Exploring a nanobody interface with Spo0A

The target is the C-terminal region of sporulation initiation factor Spo0A from Ruminococcus.

Target sequence: MNNVVAIIVKTLLNLGIAPNTKGYHYLRDVIFMCVTSNEHITNFSKTLYAKLADKYQTSECSIERAVRHAIKSGWYRHNEELAEKIFMNTLQSTNDIPTNSVFISTVSEWIRINCADLL

Starting nanobody, numbered sequentially along the chain: QVQLVETGGGLVQPGGSLRLSCTASGYIYDNYLDNWVRQAPGKGLEWLSGISSSGNNIYYVDSVKGRFTISRDNAKNTLYLQMNSLQPDDTAVYFCARRVVDIERLTVTYYWGQGTQVTVSS

In silico complex, binder last:
Amino acid sequence: MNNVVAIIVKTLLNLGIAPNTKGYHYLRDVIFMCVTSNEHITNFSKTLYAKLADKYQTSECSIERAVRHAIKSGWYRHNEELAEKIFMNTLQSTNDIPTNSVFISTVSEWIRINCADLL
Amino acid sequence: QVQLVETGGGLVQPGGSLRLSCTASGYIYDNYLDNWVRQAPGKGLEWLSGISSSGNNIYYVDSVKGRFTISRDNAKNTLYLQMNSLQPDDTAVYFCARRVVDIERLTVTYYWGQGTQVTVSS
């Protein structure tokens, strides 16, 4: 049952996220948790970052910073067609680079909708 | 490794009630969704209901809402399906299934029971 992970990886790479970064691994894992969740997630960033901090034996602040860096540094390389499909109207703010929370939730929802048969 | 065993099936008259049980044994995971799925004669699998390991999330397909109630007893590691107002169309083999998410390995695994027959006939 690794098709979900393969879709997440492909999506992140096409969104410009460099695979040699800590932020890439954190994004892969957190999106996996969102997409495969057996529970409704209410405290999205706090709950998920705590689980990552435990897995990687680091702080939530370090995870948030690494994720932010990965998104920002990769944004210029993204596949424009895929980014438009995933983020459509959500990128019409004064800052075109999504926040960590927006990036994670939007990509996760896109995968849930477009890949539901794999879940 | 999880083993699931369904019990409680049988023959019941239309309008009757039946309670199915699914007892789990083996490794205790902390993140899973338990499900009831049925297969009517000559038909495919039909998902009916699910309950998360925490008990906080309960789901039903519309066709059974109000008639079927999913519950669990964590002390007995047992999943239940209370079926009321049974009709001939409810005749099927009923399976329990446990969907386990492992965030360390990034895997999703389903464990299935062998099923129990429910027959609704006048």

All structures and binding changes here are computed predictions, not measurements.

Does mutating the nanobody's Asn57 to Phe and Tyr59 to Lys leave the target bound more firmly? No, predicted binding is about the same. In CDR2, Asn57 hydrogen bonds to target Glu39 and His40, whereas Phe rests against Asn38 and Glu39, perhaps trading polar contacts for packing. Tyr59 only grazes the target, and Lys finds no steady partner. The starting design stays.

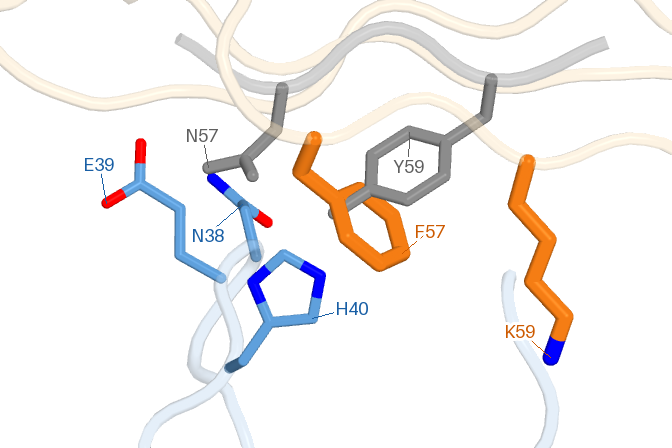
Asn57 to Phe and Tyr59 to Lys, with old side chains gray, new ones orange, and target Asn38, Glu39 and His40 blue. Each close-up shows one of several predicted models, with close polar atoms joined by dashes; the text counts only contacts that most of the models share.

Tighter or looser binding after Leu33 to Gly and Ile103 to Phe? Far tighter, the model predicts. In CDR3, Phe103 keeps Ile's contacts with target Met33, Lys51 and Lys55. In CDR1, Gly33 gives up most of Leu's contact with target Asn38, which the binder's Ser52 and Asn57 now reach. Removing the side chain may let CDR2 settle closer. Both mutations carry forward.

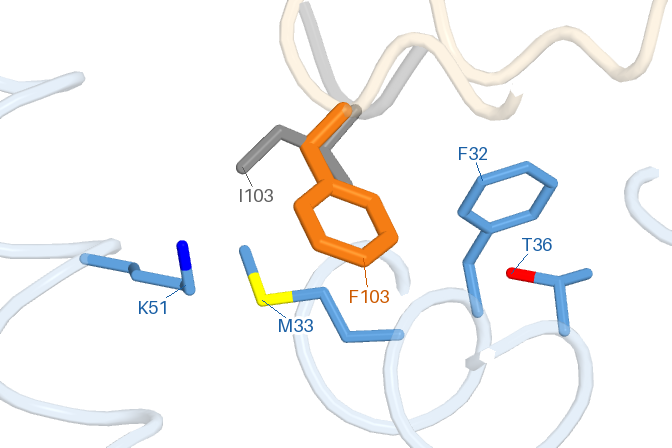
Ile103 to Phe beside target Phe32, Met33, Thr36 and Lys51.

Are Gly33 to Gln and Val108 to Tyr favourable for binding? No, the prediction is strongly unfavourable. Val108, in CDR3, lies against target Thr36. Both replacements add bulk, but this design has no reliable pose, so contacts cannot explain the loss.

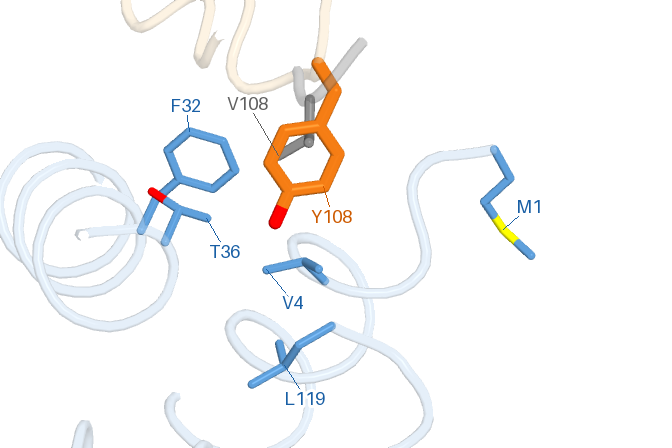
Val108 to Tyr near target Val4, Phe32 and Thr36.

Would you expect Gly33 to Leu and Glu104 to Asp to help? No, they are predicted to hinder engagement. Leu regains target Asn38, while binder Ser52 loses it and Asn57 drops its hydrogen bond to target His40. In CDR3, Asp104 keeps the backbone bond to target Lys55 but no longer packs against it, perhaps being too short.

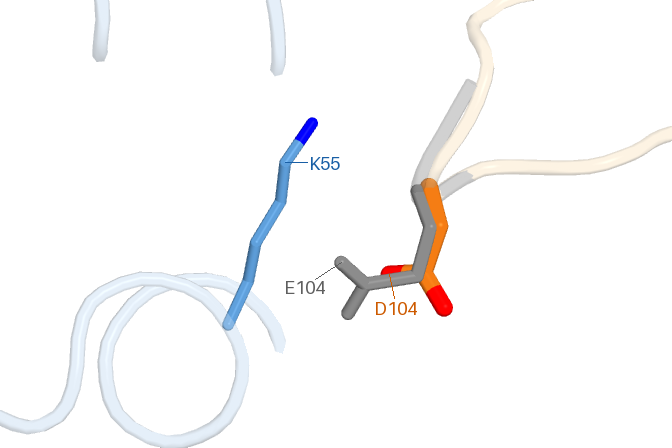
Glu104 to Asp beside target Lys55.

Would Gly33 to Asn with Val101 to Leu be preferred over the best design so far? No, its modelled binding is far worse. In CDR3, Leu101 keeps Val's contact with target Thr36 but loses Phe32. Asn33 presses against target Asn38, while binder Asn31 and Ser52 lose contacts with that residue, suggesting crowding.

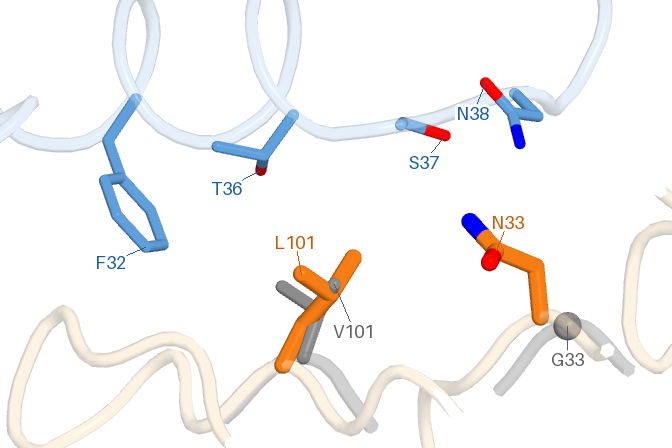
Val101 to Leu and Gly33 to Asn near target Phe32, Thr36 and Asn38.

Do Glu104 to Gln and Val108 to Ile give a firmer hold? Yes, the predicted hold is firmer. Gln104 still meets target Lys55, so a negative charge seems unnecessary there, and Ile108 still meets target Thr36. New hydrogen bonds from binder Asn56 and Arg99 to target Glu39 and Asn38, respectively, suggest a small shift in fit. Both mutations are kept.

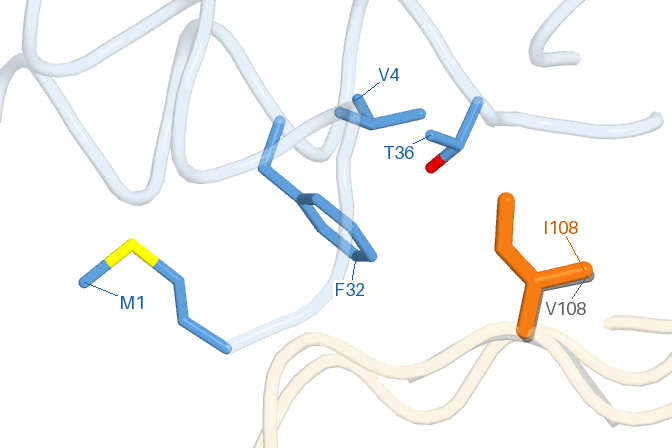
Val108 to Ile near target Val4, Phe32 and Thr36.

Tighter or looser with Ile28 to Thr and Asn31 to Asp in CDR1? Tighter, by prediction. Position 28 makes no lasting contact either way. Asp31 preserves the hydrogen bonds to target Asn38 and adds bonding and packing with Ser37. A carboxylate is a good acceptor for such polar neighbours, which may explain the gain. Both carry forward.

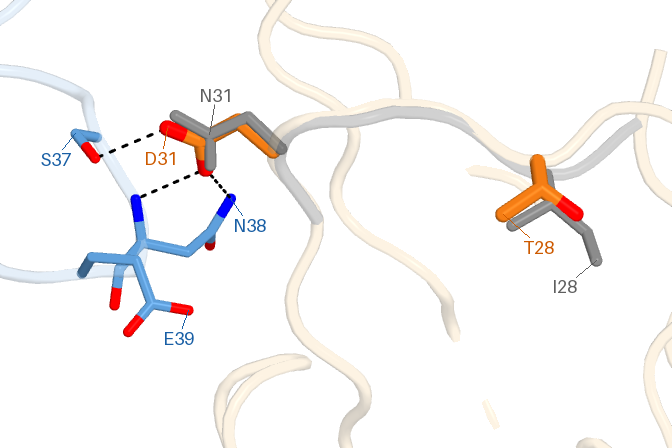
Asn31 to Asp and Ile28 to Thr, with target Ser37, Asn38 and Glu39.

Are Asn57 to Leu and Val101 to Asn favourable or unfavourable? Unfavourable, in the model. Leu57 touches target Glu39 and His40 but cannot supply Asn's side-chain hydrogen bond. Asn101 bonds to target Thr36 yet leaves Phe32, and those new bonds may not repay the lost hydrophobic packing.

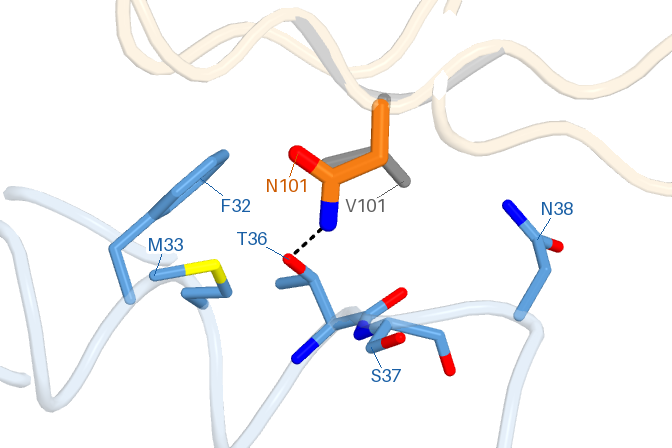
Val101 to Asn beside target Phe32, Met33 and Thr36.

Should Phe103 to Ile and Leu106 to Trp help the binder engage? No, predicted binding falls sharply. In CDR3, Trp106 reaches target Val5 but loses Leu's contact with Asp29 and backbone bond to Asn2. Binder positions 103 and 104 both lose their backbone bonds to target Lys55, as though the large ring displaces the loop.

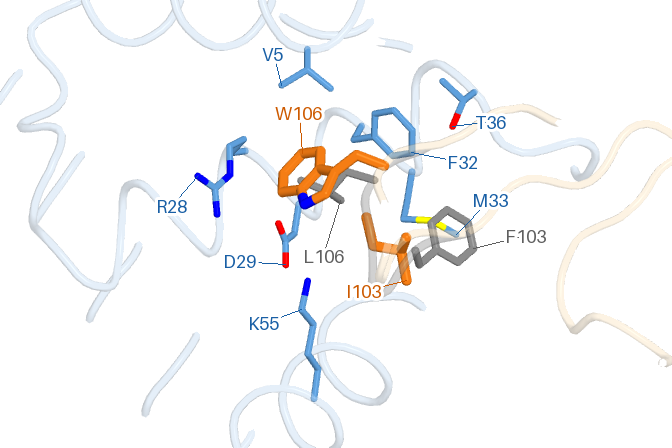
Leu106 to Trp and Phe103 to Ile among target Val5, Arg28, Asp29, Phe32, Met33 and Lys55.

Would a design with Tyr32 to His and Ser52 to Tyr be preferred? No, the best design so far is predicted to bind much better. Binder position 32 only brushes target Asn38 either way. Tyr52 lacks Ser's hydrogen bond to target Glu39, and binder Asn57 stops packing against target His40. This part of CDR2 may have little room for a ring.

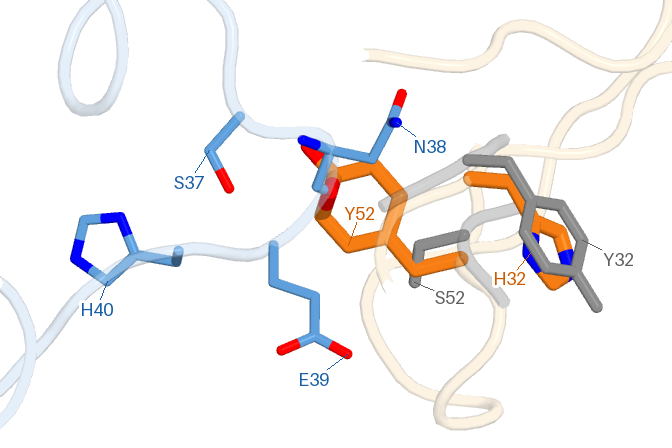
Ser52 to Tyr and Tyr32 to His near target Asn38, Glu39 and His40.

Is the target held more firmly after Arg99 to Asn and Asp102 to Leu in CDR3? No, far less firmly, according to the model. Arg99 hydrogen bonds to target Asn38 and the Thr36 backbone, while Asp102 just skims target Phe32. Asn may lack the reach, though without a trustworthy pose that remains a guess.

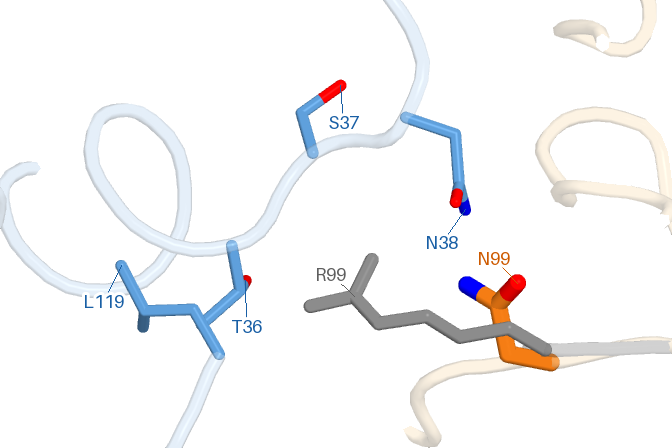
Arg99 to Asn laid onto the earlier design's pose, near target Thr36, Ser37 and Asn38.

Tighter or looser after Gly33 to Leu and Phe103 to Ile? Looser, the model says. Ile103 keeps the same partners as Phe. Leu33 again takes up contact with target Asn38 as binder Ser52 loses it, consistent with the two competing for space.

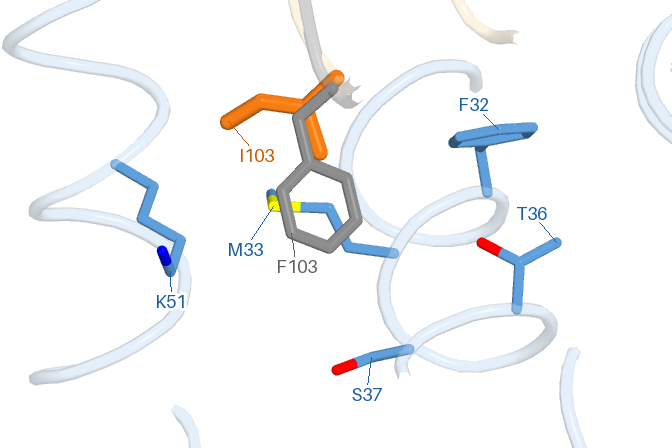
Phe103 to Ile beside target Phe32, Met33 and Lys51.

Is Tyr32 to Leu with Asn57 to Arg favourable? No, it is computed to be very unfavourable. Arg might seem a natural partner for target Glu39, but it replaces a residue bonded to target His40. No dependable pose emerges, leaving the cause open.

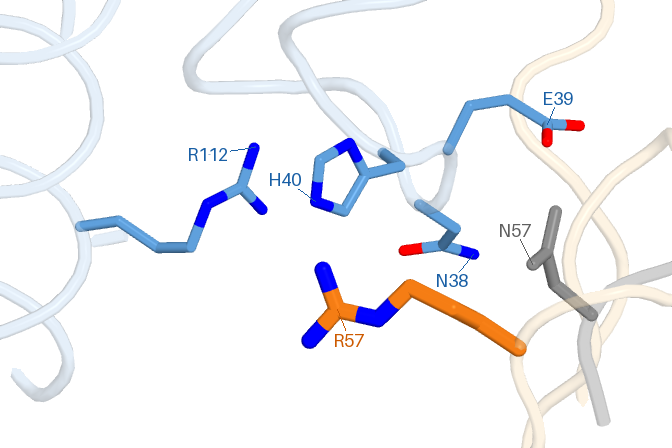
Asn57 to Arg near target Glu39, His40 and Arg112.

Would you expect Arg99 to Tyr and Val101 to His to help? No, they are expected to hinder binding greatly. Rings replace both Arg's flexible reach to target Asn38 and Val's compact fit against target Phe32 and Thr36. They may fit poorly, but the pose is too uncertain to tell.

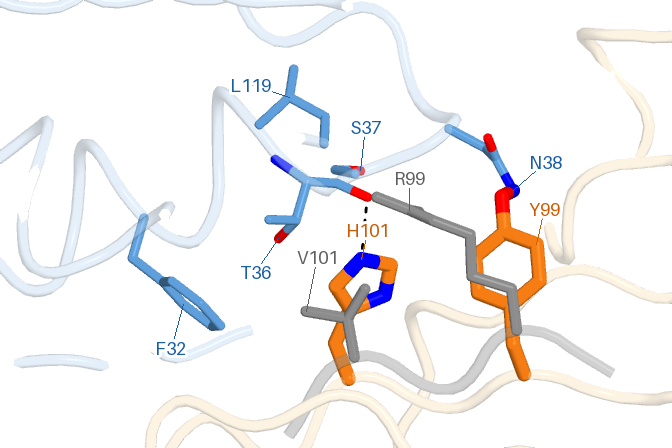
Arg99 to Tyr and Val101 to His near target Phe32, Thr36 and Asn38.

Would Ser54 to His with Phe103 to Met beat the best design so far? No, their predicted binding is similar, and neither mutation is kept. In CDR2, positions 52 and 54 lose their hydrogen bonds to target Glu39. Flexible Met103 keeps target Met33 and adds Asp29, Lys51 and Leu52, possibly compensating.

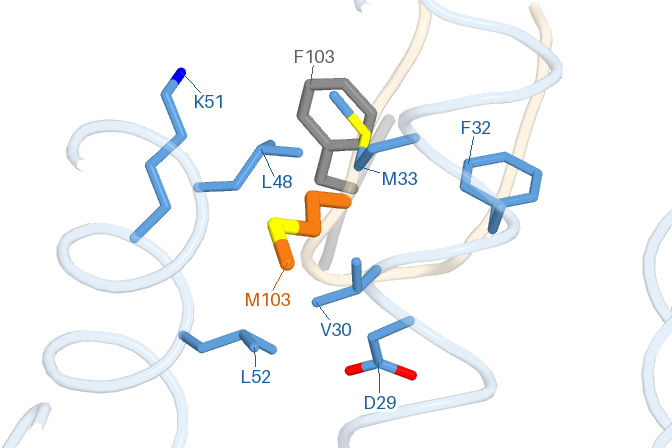
Phe103 to Met among target Asp29, Met33, Lys51 and Leu52.

The best design overall carries Ile28 to Thr, Asn31 to Asp, Leu33 to Gly, Ile103 to Phe, Glu104 to Gln and Val108 to Ile. Its interface is confidently modelled, and it is predicted to bind far better than the start.

Final sequence: QVQLVETGGGLVQPGGSLRLSCTASGYTYDDYGDNWVRQAPGKGLEWLSGISSSGNNIYYVDSVKGRFTISRDNAKNTLYLQMNSLQPDDTAVYFCARRVVDFQRLTITYYWGQGTQVTVSS

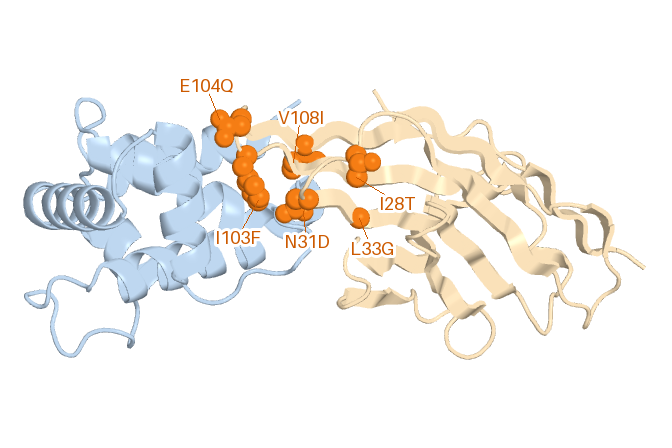
The final complex, with the target pale blue, the binder pale orange and mutated side chains as orange spheres.

What does this target want? Mutations come in pairs here, so individual preferences are inferences. Around the target's Ser37 to His40 loop, the predictions favour hydrogen bonding from the binder's Asp31, Ser52, Ser54, Asn57 and Arg99, with Gly33 leaving room. Along the target helix bearing Phe32, Met33 and Thr36, they favour hydrophobic packing from the binder's Val101, Phe103 (or perhaps Met), Leu106 and Ile108, while the backbone at 103 and Gln104 holds target Lys55. They argue against adding a side chain at binder position 33, putting large rings at 52, 106 or 108, shortening 104, or replacing Arg99 or Val101.